Mutating an antibody Fv against the RNA polymerase subunit Rpo5

The starting design is an antibody Fv that sits against a helical stretch of its target, with the light chain (LC) making most of the contact and the heavy chain (HC) reaching in at one side. The target is Rpo5, a subunit of DNA-directed RNA polymerase from the TACK group of archaea. All structures and binding effects here are evaluated in silico, and none is measured.

Target sequence: MRSSSKKKIDISNHELVPKHEILQLEEAYKLVKELGIKPEQLPWIRASDPVAKSIGAKPGDIIKITRKSPFTGESVTYRYVITG

Starting design: VH: QVQLQQSDAELVKPGASVKISCKASGYTFTKKYIHWAKQKPEQGLEWIGYIKPGNGNTKYNEKFKGKATLTADKSSSTAYMQLNSLTSEDSAVYFCKRNYSGHWGQGTTLTVSS VL: DIQMTQSPASLSVSVGETVTITCRASENINGYLAWYQQKQGKSPQLLVYAAKALEDGVPSRFSGSGSGTQYSLKINSLQSEDFGSYYCQHDYDDPGTFGGGTRLEIK

The predicted pose of the binder on its target:
Amino acid sequence: MRSSSKKKIDISNHELVPKHEILQLEEAYKLVKELGIKPEQLPWIRASDPVAKSIGAKPGDIIKITRKSPFTGESVTYRYVITG
Amino acid sequence: QVQLQQSDAELVKPGASVKISCKASGYTFTKKYIHWAKQKPEQGLEWIGYIKPGNGNTKYNEKFKGKATLTADKSSSTAYMQLNSLTSEDSAVYFCKRNYSGHWGQGTTLTVSS
Amino acid sequence: DIQMTQSPASLSVSVGETVTITCRASENINGYLAWYQQKQGKSPQLLVYAAKALEDGVPSRFSGSGSGTQYSLKINSLQSEDFGSYYCQHDYDDPGTFGGGTRLEIK
């Protein structure tokens, strides 16, 4: 019960670790509409993947991965969650 | 803006073939899939298949393999569907549409009659 | 293939009434569902995508709902221009199949 008294501000964690977010369905649908593809044609990630599992992603979800870099700014990639 | 203009109605005899066209304008033709659907009078819609005009890749509903052949001509921004060995069961309105959008062609009526 | 079961097949109603049309998918389609309206002699027009999102220019009396395998289109306060046929279609996997359609007729 002593961990609650030590609150650490970890600014570097947000800048160095890619954010993984499950897209809301409207945004997922718009993304695939803009790309002219089916969702499963995106690069894959398994539902059993530790990162996917930690955020509660399920098969059929699209995960948005955001990376921040001091040189290139912000970059975004997407992954389709498959069974396994 | 975005338009899919289909070829005119066809009246053909059983056993013949027909090629229905779908000319696209208002967007980059090679970047979007073109889907085709069949609608018989007083019945629902059936998905036939798609083509990606940029690379010619196709996929067909199993029901239409051997019946339909999808092609695209990048230079004219036109997608085509050829229907072979026509029977009265092929009499329908045929639509082309862009992938994941509300943009449909106006439909091409095919009548197969002796 | 994922089959879409749409009901009812037809419905006779009056202007001003509220209508609900349903589609059931044979397996989870994760909300990758569109609703189309088709007026007689015309091509289908997109009403709703992603199960719940209204296409631009579609009146707010239309609403989509559902998740998993169960989806609905609701039309509040029906107008005379709303009569026609309605179709659902999933876009989750290939082939993207259609429901059997619902003919909405004036009573």

Numbering runs sequentially along each chain and follows no antibody scheme. Binder residues carry the prefix HC or LC, and residues without a prefix belong to the target.

At the start, LC Y32 lies across the target's L25, Y29, V32 and P39. LC Y49 rests against E26, Y29 and K30, with LC A50 and LC A53 on the same helix. LC D91 and LC Y92 hydrogen-bond to Y29 and Y80 respectively, while LC D93 sits near the like-charged E40. HC Y33 leans on G36, and HC Y100 on K33. Each variant is built on the best design so far, the incumbent, and compared with it.

The first variant combines HC Y100D with LC N30R/L33I/P95S. With the starting design as the baseline, it raises predicted affinity for the target. Position 100, in CDR-H3, gives up its ring's packing on K33 for an aspartate that only grazes the lysine, though its charge is complementary. In CDR-L1, LC N30 merely brushed L25 and G60, whereas the longer arginine lies against G60 and hydrogen-bonds to Y80. LC position 33 stays marginal and LC position 95 stays out of contact. Nearby, HC S101 gains a hydrogen bond to Y29 and LC Y92 settles against E40. The arginine's reach is a plausible contributor, but the mutations cannot be credited separately. All four are carried forward.

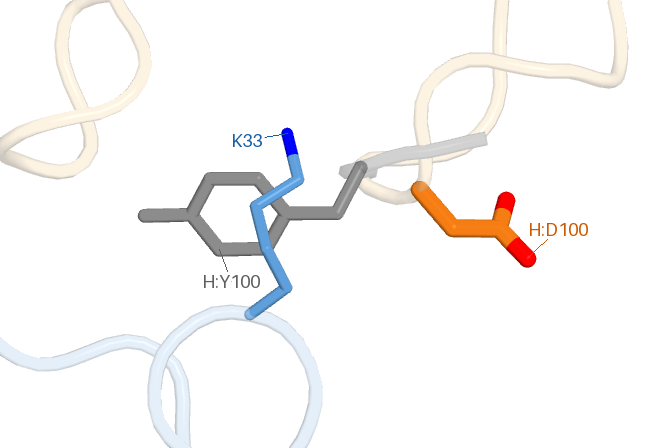
HC Y100D beside target K33, with the old binder laid onto the new pose; in the close-ups the old side chain is gray, the new one orange and target residues blue. In every panel, a dashed line is a polar contact in that particular model; the text counts only contacts that most of the models share.

Next comes HC Y33Q, in CDR-H1. In silico, this variant's affinity improves over the incumbent. The tyrosine rested on G36, and the glutamine hydrogen-bonds to that residue's backbone. Glycine has no side chain for a ring to pack against, but it leaves its main chain accessible, which probably makes an amide the better partner. The glutamine is kept.

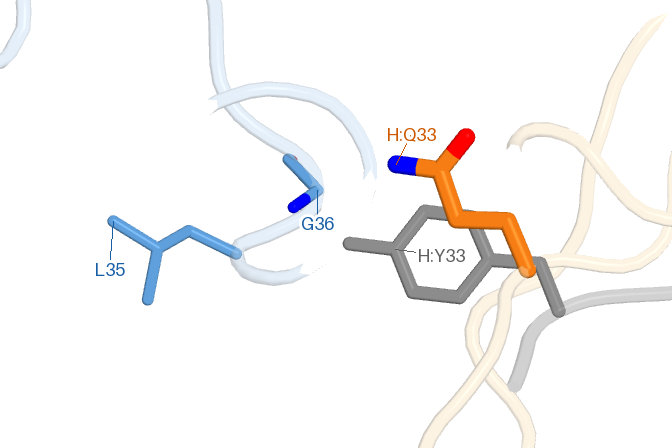
HC Y33Q with target L35 and G36.

The predicted effect of LC D91F, in CDR-L3, is detrimental to binding. In the incumbent, the aspartate packs against Y29 and K33, hydrogen-bonds to the former and forms a salt bridge with the latter. Phenylalanine retains the packing but can make neither polar interaction. HC Q33 also loses its bond to G36, while HC K52 finds the backbone of L35 and LC A50 meets E26. Those gains apparently fall short of replacing a well-placed carboxylate, and the aspartate stays.

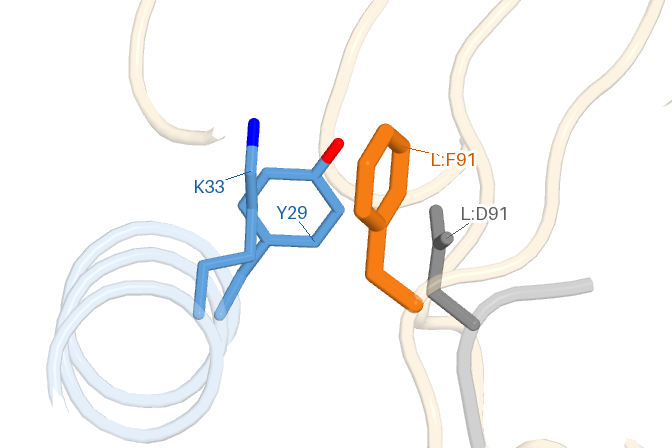
LC D91F with target Y29 and K33.

HC N57E/D100F together with LC G31S is expected to lower affinity. The phenylalanine packs against K30 and K33, more than the aspartate did. HC position 57 remains away from the target, and LC position 31 only skims it. Around them, however, the interface shifts. The bonds from HC Q33 to G36 and from LC Y49 to E26 disappear, and HC K97 comes near the like-charged K33. LC R30 leaves G60 and pairs with E40, while LC Y92 picks up K38. Extra packing at one position may have come at the neighbors' expense, though no single mutation can be blamed. The incumbent stands.

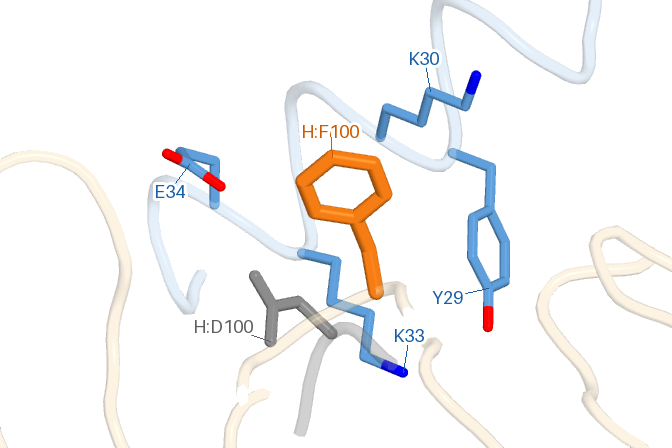
HC D100F with target Y29, K30, K33 and E34.

Carrying LC A34G/A53L/D91N, the modelled complex appears far less stable than the incumbent. LC position 34 still just brushes Y29, and the leucine in CDR-L2 sits against E26 as the alanine did. The asparagine keeps the hydrogen bond to Y29 and the contact with K33, but loses the salt bridge and the packing on Y29. Together with the phenylalanine result, this suggests that negative charge matters at LC position 91. The other two mutations may share responsibility for so large a drop, and none is kept.

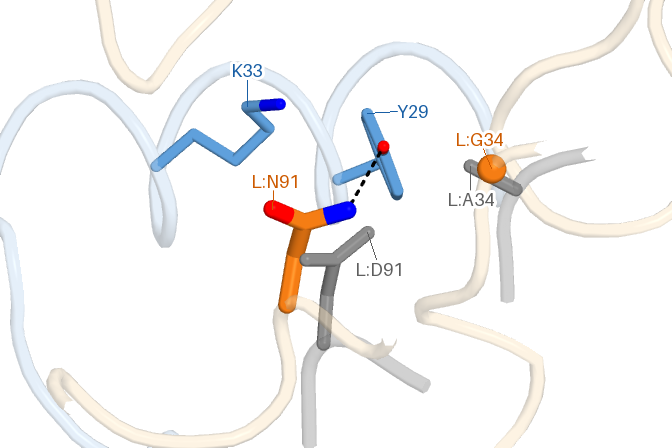
LC D91N/A34G with target Y29 and K33.

The LC A50P/Y92N/D94S variant's predicted affinity sinks far below the incumbent's. The binder adopts a different pose, with the proline against Y29 and K33 where the alanine lay against L25 and Y29. The asparagine still touches E40 but lacks the tyrosine's hydrogen bond to it, and LC position 94 has no lasting contact before or after. Proline could distort CDR-L2, and removing a ring could loosen the fit of CDR-L3, but the changed pose makes the causes hard to separate. The variant is discarded.

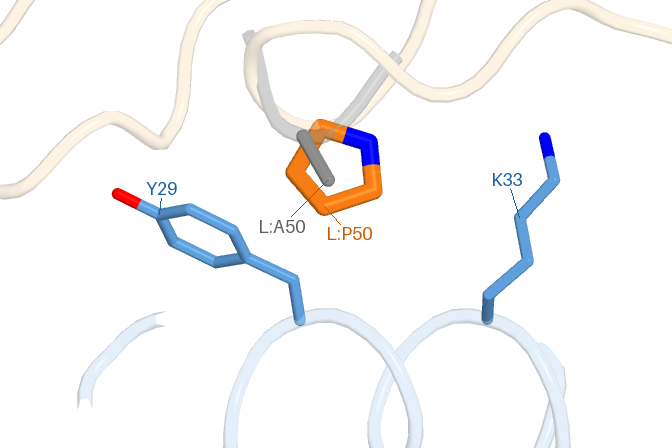
LC A50P with target Y29 and K33, the old binder laid onto the new pose.

With the incumbent as the baseline, LC D93E keeps predicted affinity about the same. Both side chains in this CDR-L3 position lie against K38. The charge is unchanged, and the extra methylene seems to reach nothing new, so the aspartate remains.

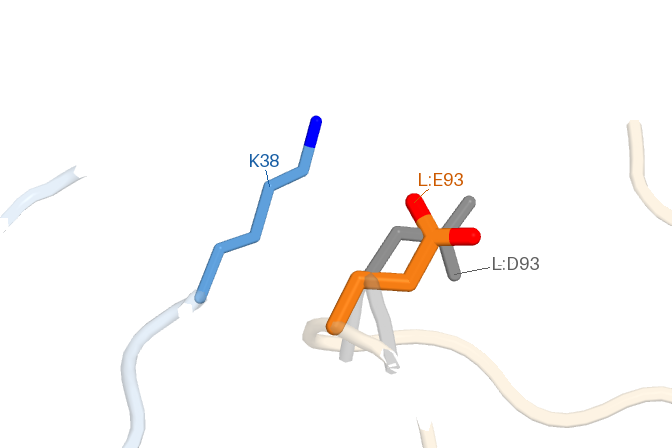
LC D93E with target K38.

In silico, the LC Y32Q variant's affinity declines steeply relative to the incumbent. The CDR-L1 tyrosine covered the largely nonpolar patch of L25, Y29, V32 and P39. With glutamine there, the prediction no longer settles on a reliable pose, so no new contacts can be described. A flexible polar side chain is probably a poor substitute for a broad ring on this surface. The same substitution helped at HC position 33, where the partner was backbone, so its value depends on what it faces. LC Y32 is retained.

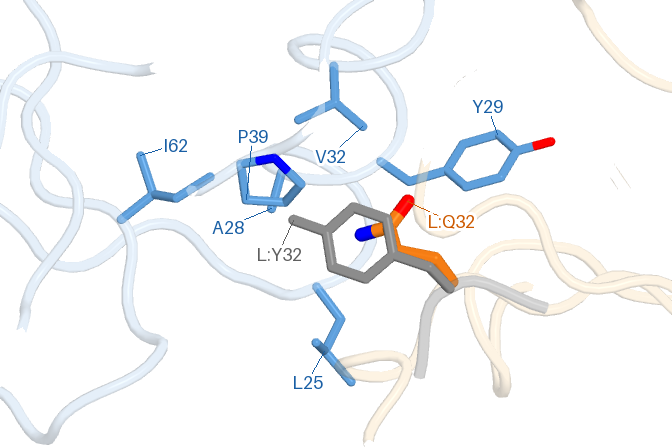
LC Y32Q with target L25, A28, Y29, V32, P39 and I62.

The computed effect of HC N99Y/D100I with LC Y32D/Y49T is strongly detrimental. Again, no trustworthy pose emerges. The variant replaces the asparagine that bonded to the backbone of K33, the neighboring aspartate, and the tyrosine over the nonpolar patch. It also removes LC Y49, a framework residue that bonded to E26 and packed along E26, Y29 and K30. Since replacing LC Y32 alone already unsettled the pose, this result says little about the other positions. Nothing is carried forward.

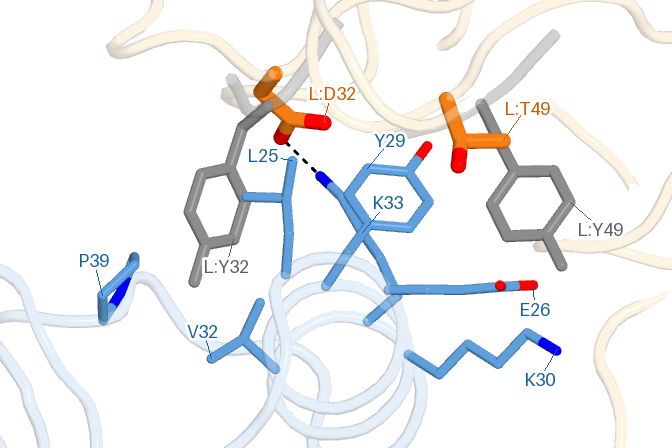
LC Y32D/Y49T with target L25, E26, Y29, K30, V32, K33 and P39.

LC R30Y is expected to raise affinity for the target. The arginine lay against G60 in the incumbent, and the tyrosine extends that contact to P59. Aromatic rings pack well against proline and the flat backbone around glycine, which likely explains the gain at this target loop. The variant becomes the incumbent.

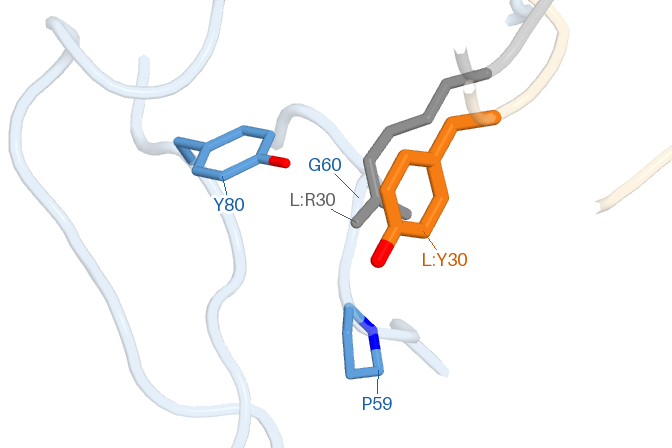
LC R30Y with target P59, G60 and Y80.

Carrying HC N99S, the predicted complex appears much less stable than the incumbent. The CDR-H3 asparagine used its side chain to hydrogen-bond to the backbone of K33. Serine bonds to K33 through its own backbone instead, and its side chain may be too short to do the amide's job. That modest difference does not fully explain the size of the loss. The asparagine stays.

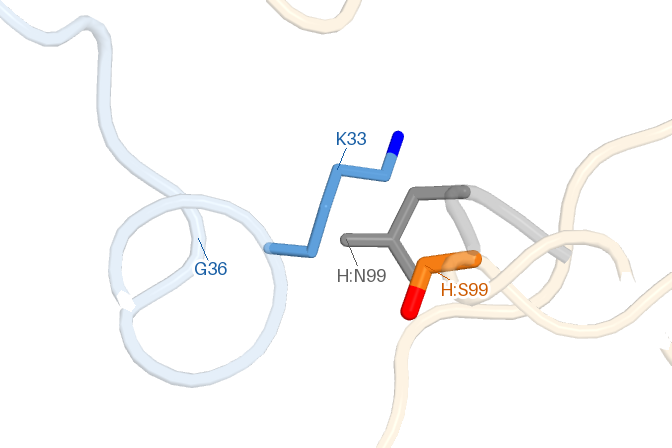
HC N99S with target K33 and G36.

With HC K32R and LC Y92F/S95P, affinity probably rises above the incumbent's in the prediction. In CDR-H1, the lysine's salt bridge with E34 gives way to an arginine hydrogen bond to the backbone of K33. The phenylalanine loses the tyrosine's hydrogen bonds to E40 and Y80, but keeps its packing on P39 and E40 and now lies against Y80 too. LC position 95 returns to proline, still out of contact. LC D91 and LC D94 both gain salt bridges with K38, although LC D93 approaches E40 and LC Y32 slips off V32. The hydroxyl at LC position 92 seems dispensable in this setting, but the gain belongs to the combination, which is carried forward whole.

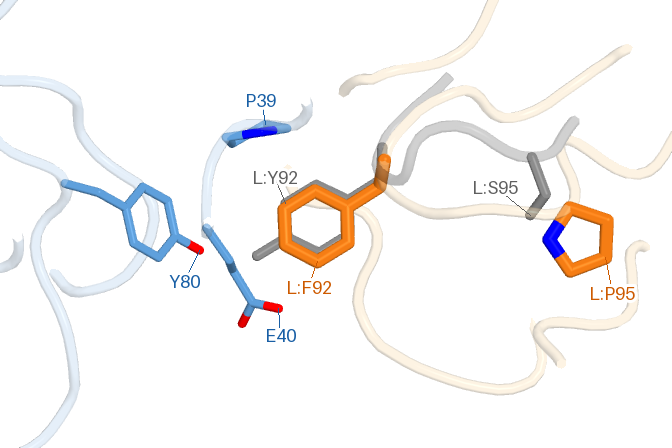
LC Y92F/S95P with target P39, E40 and Y80.

Against this incumbent, LC Y30D lowers computed affinity. The ring's packing on P59 and G60 is replaced by glancing contact with L25, G60 and Y80, and LC F92 also comes off Y80. A short, charged side chain seems unable to cover this loop, so the tyrosine is kept.

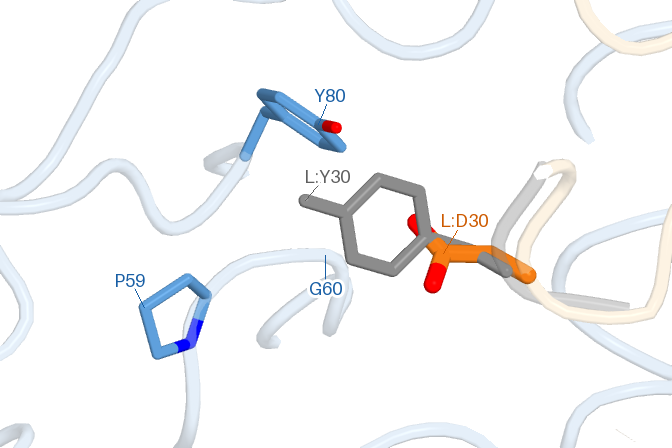
LC Y30D with target P59, G60 and Y80.

In silico, the LC Y30E/I33V/Y49I/A51L variant's affinity declines relative to the incumbent. The glutamate reaches Y80 with a hydrogen bond but abandons P59 and G60, and LC F92 again loses Y80. Isoleucine at LC position 49 holds only Y29, giving up E26 and K30, while the valine loses its faint contact with Y29. There are gains as well: LC L51 packs against L25, LC Y32 against A28 and LC A50 against E26, and HC S101 bonds to Y29. Losing two aromatic side chains plausibly outweighs these, and the incumbent is unchanged.

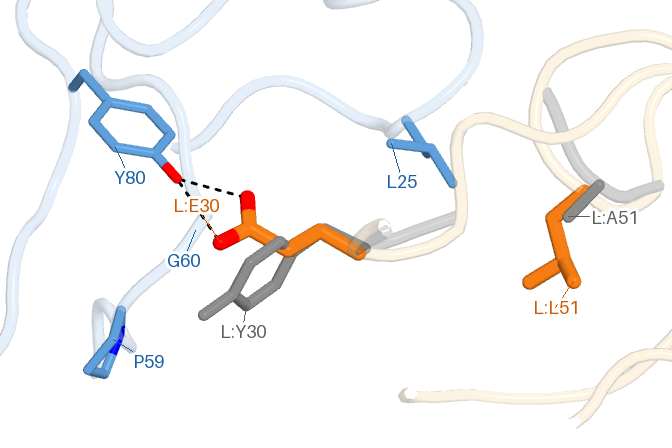
LC Y30E/A51L with target L25, P59, G60 and Y80.

The predicted effect of LC A50V on binding is roughly neutral. Valine keeps the alanine's contacts with L25 and Y29 and adds E26, and HC S101 gains hydrogen bonding to Y29. Meanwhile, LC Y49 stops packing on E26 and K30, and HC R32 loses its bond to K33. The gains and losses seem to cancel, and the alanine remains.

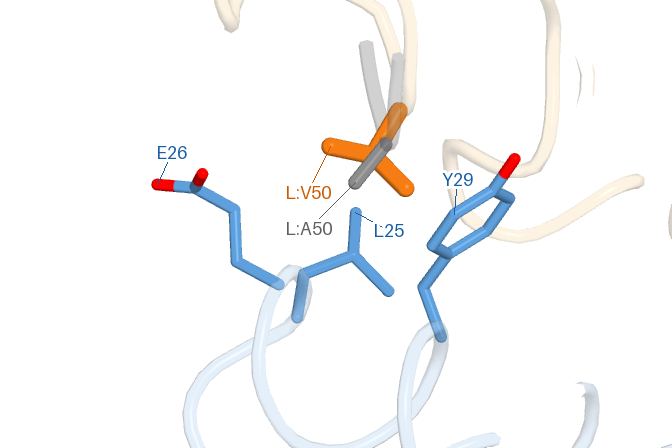
LC A50V with target L25, E26 and Y29.

The best design overall therefore carries HC K32R/Y33Q/Y100D and LC N30Y/L33I/Y92F. Its predicted binding is far better than the starting design's, and its interface is modelled with confidence.

Final design: VH: QVQLQQSDAELVKPGASVKISCKASGYTFTKRQIHWAKQKPEQGLEWIGYIKPGNGNTKYNEKFKGKATLTADKSSSTAYMQLNSLTSEDSAVYFCKRNDSGHWGQGTTLTVSS VL: DIQMTQSPASLSVSVGETVTITCRASENIYGYIAWYQQKQGKSPQLLVYAAKALEDGVPSRFSGSGSGTQYSLKINSLQSEDFGSYYCQHDFDDPGTFGGGTRLEIK

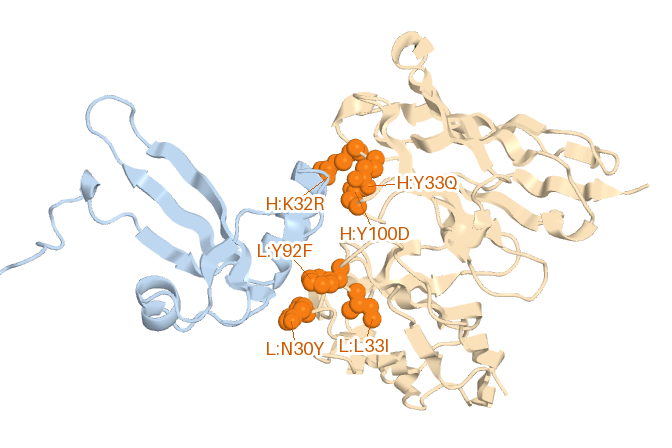
The whole final complex, with the target in pale blue, the binder in pale orange and the side chains that differ from the start as orange spheres.

For this target, the predictions favor aromatic rings over the exposed packing surfaces. The clearest cases are LC Y32 on L25, Y29 and P39, and LC Y30 on P59 and G60. LC Y49 along E26, Y29 and K30 and LC F92 against P39, E40 and Y80 fit the same pattern, though they were changed only in combinations. Where the target offers backbone, at K33 and G36, the predictions favor hydrogen-bonding side chains that can reach it, especially HC N99 and HC Q33, accompanied by HC R32 and HC K52. The target lysines K33 and K38 are met by carboxylates, chiefly LC D91, with LC D94 alongside.

There is some latitude at LC position 50, for alanine or valine, and at LC position 93, for either acid. The predictions argue against replacing the CDR-L1 rings with polar or acidic side chains, removing the charge at LC position 91, or shortening HC N99 to serine. They also caution against adding bulk that wins a local contact while the surrounding hydrogen bonds are lost.